# Minibinder design against a bilaterian phosphotransferase

Target phosphotransferase: MKSKIFAIPQHIMLGSGEQLFDHIAECLAIFVKEEQVHDQKLPLGFTFSFPLFQKGLTVGILERWTKGFNCSNVVGNDVVQMLNEAIDRRGDVQIEVCAILNDTTGTLMSCAWKNHNTRIGLIVGRFSFI

Starting minibinder: SSIDEKYIKEFLEIIKKSKPIIFLSIASLTKEEVKEIEKAKKAAEDGDSVVVIYDSKNGPLPIVLSDISKKLKIEIYELVLYFSN

The two are predicted to dock like this:
């Protein structure tokens, strides 16, 4: 498994929805180019732990912002569509969202995978929004 | 909810068929926590098993992805975007 971590600056959290998803798409593009896998179509699982109206794996309508986000033009829209559109605006990578998942994803995937082979070296994280 | 469990099971079936797949998460982390995660992931590459939990309330997603990648020999690319309050 390969992994990379990027920042979301506060001005992106408080800007436009288009700017947020353009930032996410840029981070995706940098990562797949560095890993030299950008020449193929890549499915994307998207964990989006905000209040959503979910209509299956590929449709998630944002109900409201939490966690200090307040991007314009996102509430009431399908965030999967917005991310796919931001990726398409770039034209340099072929990434498509195949699933949007919530903050229970880790627990439910652990139960569905039935893997208890765990060693704890570091616990990192913060509360989910309330 | 049974709906969330259905979606998770459908997604696991997609992962099993994928070569490769990207997994994207948005996490509330400090810069210091990011450095600790990176050290732990490097230790895991060196043959150590390490748990990294971005949201401790919802369980060990990075461990599940790492175990799937190893057992199924599927390339998983994990991208984390972090923000600090």
């Amino acid at each position: 498994m390969k992994s990379k971590i990027f920042a979301i600056p506060q001005h992106i959290m408080l800007g436009s929805g288009e700017q947020l998803f353009d930032h996410i798409a840029e981070c995706l593009a940098i990562f797949v180019k560095e890993e030299q896998v950008h020449d193929q179509k890549l499915p994307l699982g998207f964990t989006f732990s905000f209040p959503l109206f979910q209509k299956g794996l590929t449709v998630g309508i944002l109900e409201r912002w939490t966690k200090g986000f307040n991007c314009s033009n996102v509430v009431g829209n399908d965030v999967v569509q917005m991310l796919n559109e931001a990726i398409d605006r770039r034209g340099d990578v072929q990434i498509e969202v195949c699933a949007i998942l919530n903050d229970t994803t880790g627990t439910l995937m652990s139960c569905a995978w039935k893997n208890h082979n765990t060693r704890i070296g570091l616990i990192v994280g913060r509360f989910s929004f309330i | 909810s049974s709906i969330d469990e259905k979606y998770i099971k459908e997604f696991l079936e997609i992962i099993k068929k994928s070569k490769p797949i990207i997994f994207l998460s948005i996490a509330s982390l400090t810069k210091e926590e990011v450095k600790e995660i990176e050290k732990a992931k490097k230790a895991a590459e060196d043959g150590d098993s390490v748990v990294v939990i971005y949201d401790s309330k919802n369980g060990p997603l990075p461990i599940v992805l790492s175990d799937i990648s190893k057992k199924l020999k599927i390339e998983i690319y994990e991208l984390v975007l972090y923000f600090s309050n």

All structures and binding effects here are computed, not measured, and may be mistaken.

## E36L, P62Q and I76P

The mutant with binder swaps E36L, P62Q and I76P ranked far worse than the starting design, the initial template, and could not be placed reliably. Binder E36 had contacted target L122, and P62 had grazed target M1. In strand 3, binder I76 had touched M1 and shared backbone hydrogen bonding with target K2. Proline lacks an amide hydrogen and may have disrupted that pairing, though no swap was tested alone.

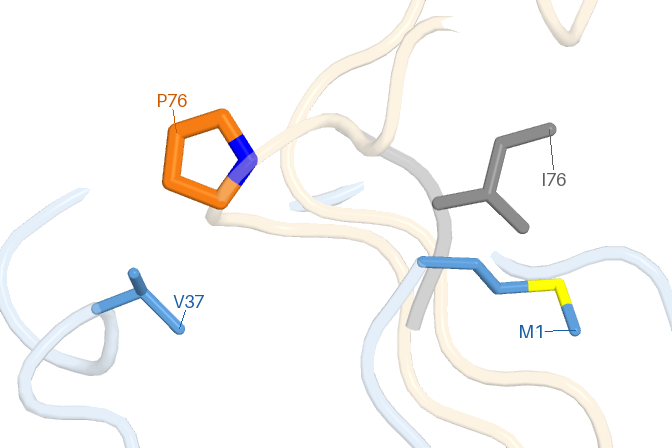
I76P near target M1 and V37, laid onto the earlier pose, with the old side chain gray, the new one orange and target residues blue. Here and below, any dashes link polar atoms that lie close in one sampled model; the text follows the consensus of the predictions, so the two can differ.

## Y7N, V51W and V80L

Combining Y7N, V51W and V80L gave a large predicted loss and no dependable binding mode. In helix 1, binder Y7 had rested against target Q54, G56 and L57, a surface asparagine would cover poorly. The other swaps added bulk to the binder's strands, at V51 near target L122 and at V80, which paired with target K4 and F6. Any of them could have been responsible.

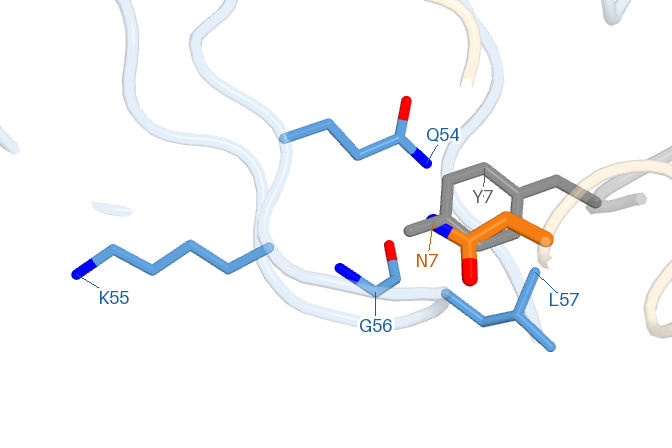
Y7N beside target Q54, K55, G56 and L57.

## E78K, L79V and L81N

With E78K, L79V and L81N in strand 3, the modelled interface deteriorated sharply, leaving the pose uncertain. Binder E78 had hydrogen-bonded to target S3. Binder L79 had nestled against target F6, C27, L28 and F31, and L81 against target I8, I24 and C27. Shortening one leucine and making the other polar plausibly weakened this hydrophobic packing, but the charge reversal's share was unknown.

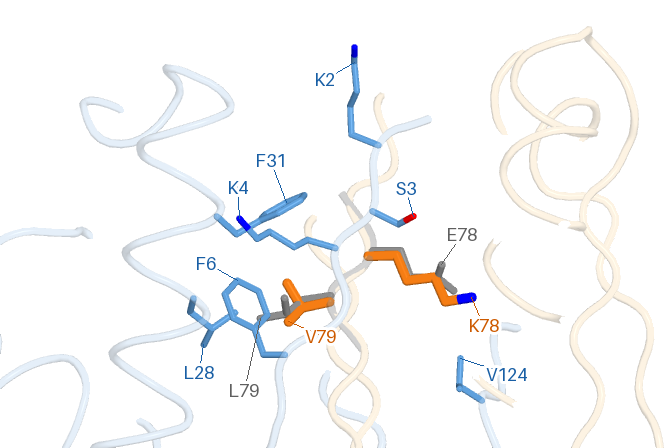
E78K and L79V with target K2, S3, K4, F6, L28, F31 and V124.

## F83Y

F83Y, at the end of strand 3, ranked better and became the template. Tyrosine kept the phenylalanine's contacts with target M13, K67 and F69, and its hydroxyl found no evident partner. Elsewhere, binder N58 reached target T47, binder K71 hydrogen-bonded to the backbone of target N115, and binder K41 switched its hydrogen bond to the backbone of target S3. The benefit may therefore have been indirect.

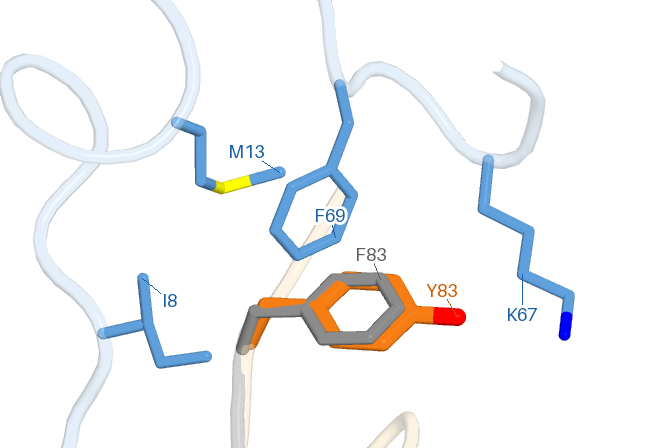
F83Y among target I8, M13, K67 and F69.

## I21F

I21F in strand 1 was predicted to be deleterious. Isoleucine had contacted target P43, while phenylalanine also reached target L44, G45 and C98. However, binder I37 lost target V124 and binder Y54 lost target F127, so accommodating the ring may have disturbed the fit elsewhere.

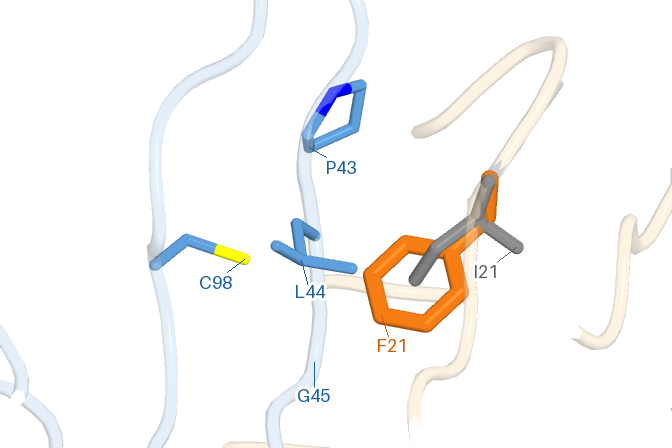
I21F with target P43, L44, G45 and C98.

## S25A

S25A, also in strand 1, brought a predicted loss. Serine and alanine both only brushed target T47, so direct contacts explained little. Binder L24 gained a hydrogen bond to T47 but lost target L44, and binder N58 left T47, hinting at a local rearrangement.

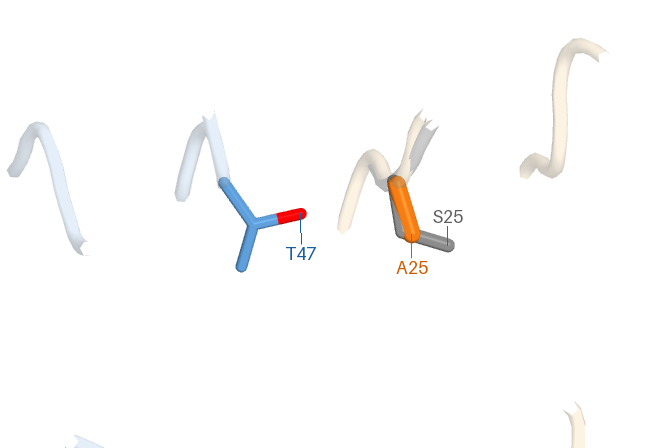
S25A next to target T47.

## V64T, E78H and Y82F

The V64T, E78H and Y82F mutant ranked far worse, and its pose moved. In helix 3, binder V64 had lain against target M109, S110 and W113, whereas the more polar threonine made no lasting contact. Binder H78 kept the strand pairing but lost target M1, and F82 kept the tyrosine's contacts with target I5, F6 and A7. V64T was a plausible but unproven cause.

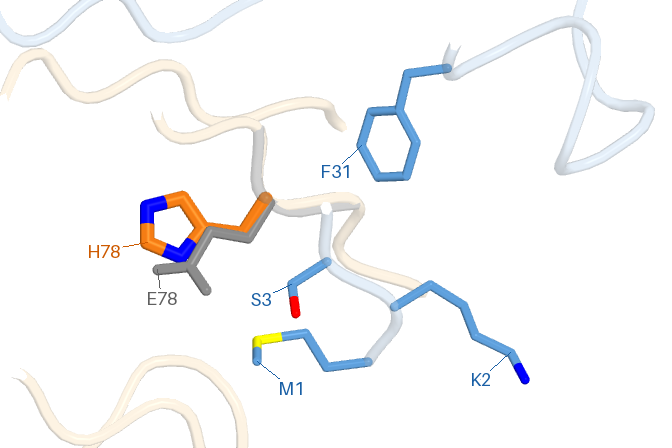
E78H beside target M1, K2, S3 and F31.

## P60R

The modelled interface deteriorated with P60R in helix 3. The compact proline had sat against target G106 and T107, while arginine touched target S110 instead. Binder N58 also lost its hydrogen bond to target S49. A long, charged side chain seemed ill suited to this close approach to the target's helix.

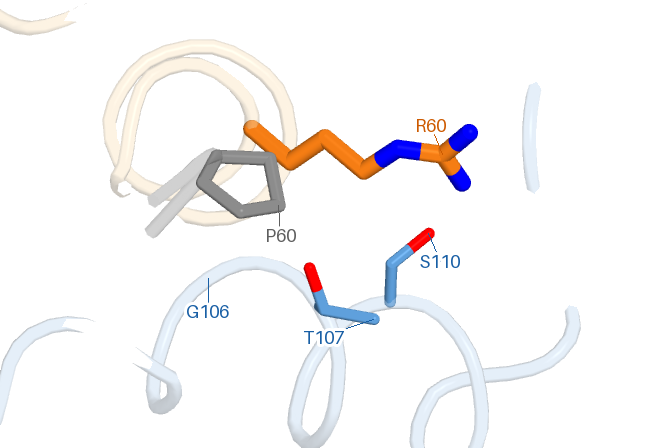
P60R with target G106, T107 and S110.

## I14F, N58K and Y83H

Together, I14F, N58K and Y83H were predicted to be strongly deleterious. In helix 1, binder F14 added target P43 and A99 to the isoleucine's contact with C98, and binder H83 kept the tyrosine's neighbours. Lysine at binder loop position 58 lost the asparagine's contact with target T47 and hydrogen bond to target S49. That probably cost something, although the swaps were not separated.

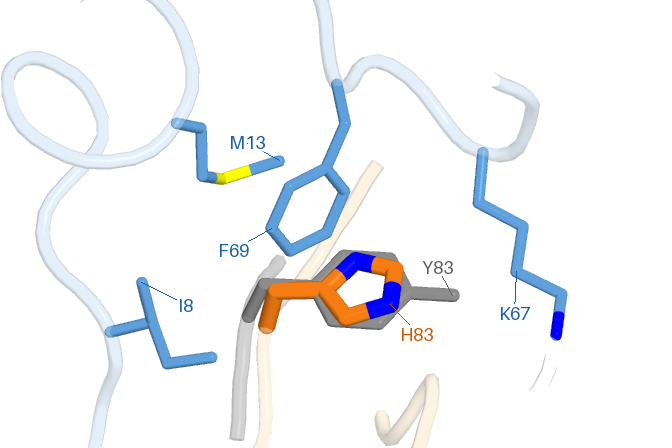
Y83H among target I8, M13, K67 and F69.

## I21A

I21A produced a large predicted loss. Alanine scarcely reached target P43, and binder F11 and L12 both lost target M109. Taken with I21F, this suggested that isoleucine's intermediate size, and perhaps its strand-favoring branched shape, suited the site.

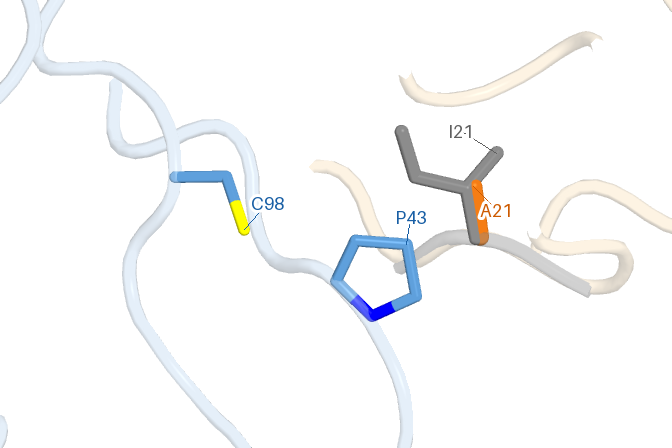
I21A near target P43 and C98.

## V80S

The V80S mutant ranked far worse, and no trustworthy pose emerged. Binder V80 had paired with target K4 and F6 through backbone hydrogen bonds, which serine could also form in principle. Valine's hydrophobicity and strand preference may have held strand 3 in shape for that pairing.

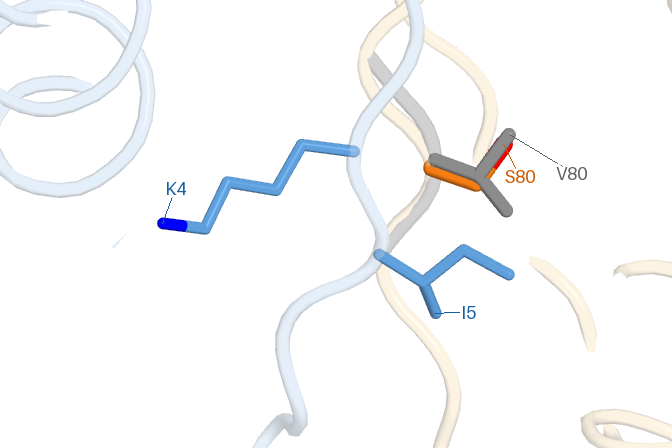
V80S alongside target K4 and I5.

## K57N, K71E and E78I

With K57N, K71E and E78I, the modelled interface improved, and all were carried into the template. Binder loop residue K57 had only skimmed the target, whereas asparagine hydrogen-bonded to target K67 and, through its backbone, to target S49. It may also have relieved repulsion between lysines. In helix 3, binder E71 stayed against target W113 but lost the hydrogen bond to target N115. Binder I78, a good strand former, kept the contacts with target M1 and S3 and the pairing with target K2 and K4. No swap could be credited individually.

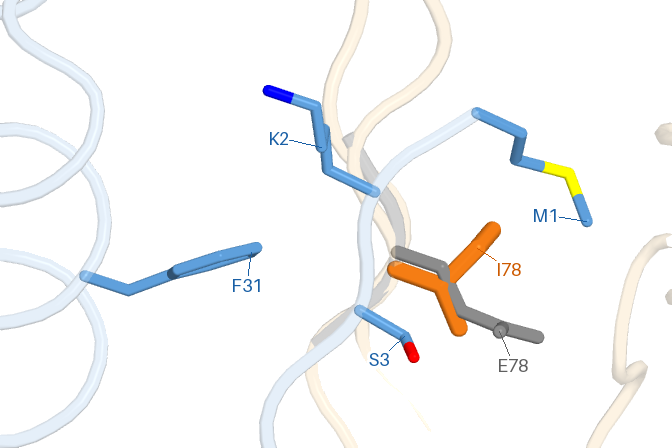
E78I beside target M1, K2, S3 and F31.

## K41L

K41L in helix 2 was predicted to be strongly deleterious. Lysine had hydrogen-bonded to the backbone of target S3, while leucine made nonpolar contact with target S3 and I5. The binder repositioned, and its F23 lost target G45 and L101. The lysine's hydrogen bond may have helped fix the orientation.

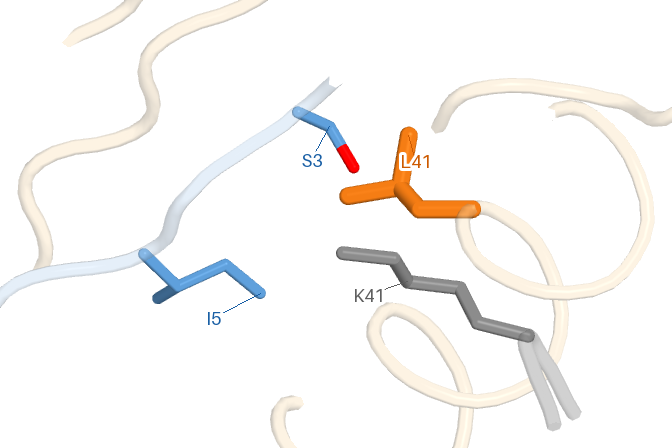
K41L near target S3 and I5, with the old binder laid onto the new pose.

## L61R

A large predicted loss followed L61R in helix 3. Leucine had fitted against target G106 and M109, but arginine found no stable partner. The pose changed, with binder I8 losing target T105 and binder F23 losing target L101. This nonpolar patch probably could not accommodate a charge.

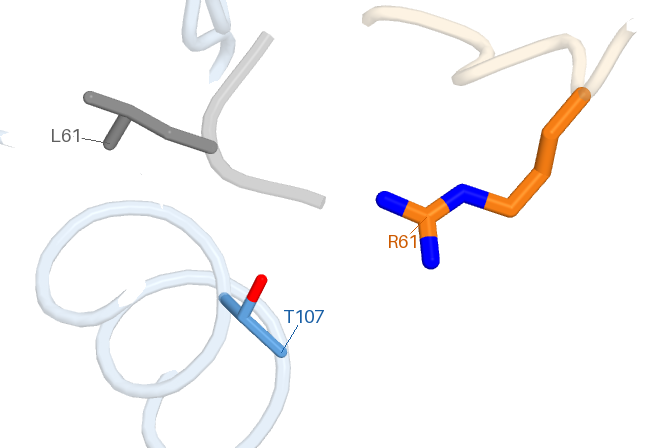
L61R near target T107, with the old binder laid onto the new pose.

## S28E

S28E, at the end of strand 1, was predicted to be neutral and was not kept. Both residues hydrogen-bonded to target R126 through the binder's backbone, and glutamate formed no salt bridge, which probably explained the unchanged ranking.

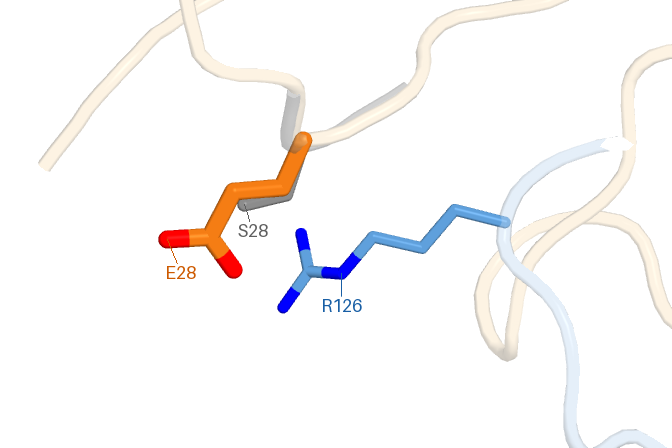
S28E beside target R126.

## K19R

The K19R mutant ranked about level with the template, which stayed unchanged. Lysine and arginine in this binder loop both made only marginal contact with target Q40, so the swap preserved the charge and added no interaction.

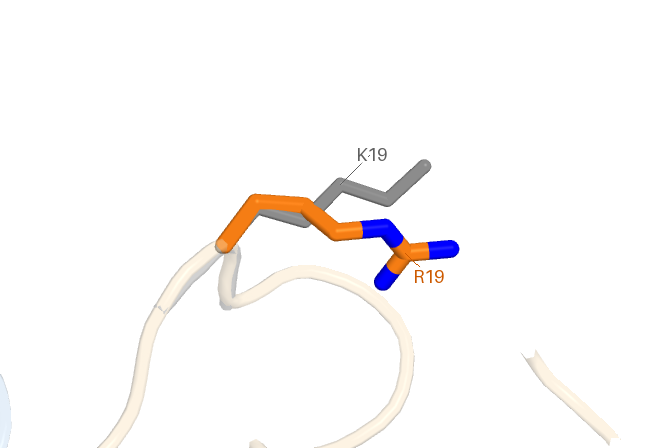
K19R, with no target residue close enough to be drawn.

## I22L, K41L and P60R

The modelled interface deteriorated greatly with I22L, K41L and P60R. In strand 1, binder L22 kept the pairing with target P43 and G45 and the contacts with target L28, F31 and L44, adding V32 and I95. Binder L41 again lost the hydrogen bond to target S3, and binder R60 made no persistent contact. Those swaps had each ranked worse alone, so the effect of I22L remained unresolved.

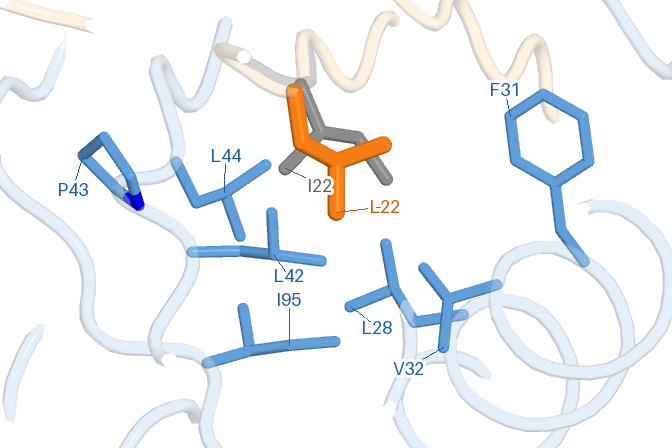
I22L among target L28, F31, V32, L42, P43, L44 and I95.

## Final design and target preferences

The best design overall carried K57N, K71E, E78I and F83Y. It ranked far better than the start, and its interface was predicted with confidence.

Final minibinder: SSIDEKYIKEFLEIIKKSKPIIFLSIASLTKEEVKEIEKAKKAAEDGDSVVVIYDSNNGPLPIVLSDISKELKIEIYILVLYYSN

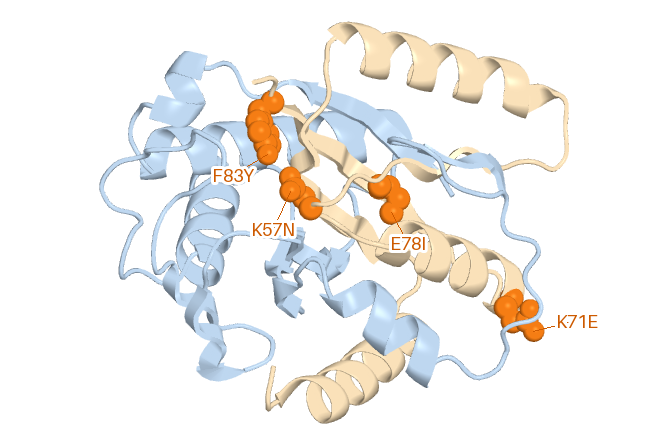
The final complex, with the target pale blue, the binder pale orange and side chains that differ from the start as orange spheres.

The predictions favored a binder that paired its strands with the target's: binder I22 and L24 with target P43, G45 and T47, binder positions 76 to 82 with target K2 to I8, and binder V50 and V52 with target I130 and S128. Branched hydrophobic side chains suited binder positions 21 and 80. Binder L79 and L81 covered the nonpolar surface around target F6 and C27, and tyrosine was preferred to phenylalanine at binder position 83.

Against the target helix bearing G106 and M109, the models favored compact or nonpolar side chains, as in binder P60, L61 and probably V64. Polar residues fitted where they had hydrogen-bond partners: binder K41 at target S3 and, on evidence from combined swaps only, binder N57 and N58 near target S49. Binder positions 19 and 28 tolerated the swaps tried.

The predictions argued against arginine at binder position 60 or 61, leucine at 41, serine at 80, alanine at 25, and either alanine or phenylalanine at 21. Reaching more target residues did not by itself improve predicted binding, particularly when established contacts were lost elsewhere.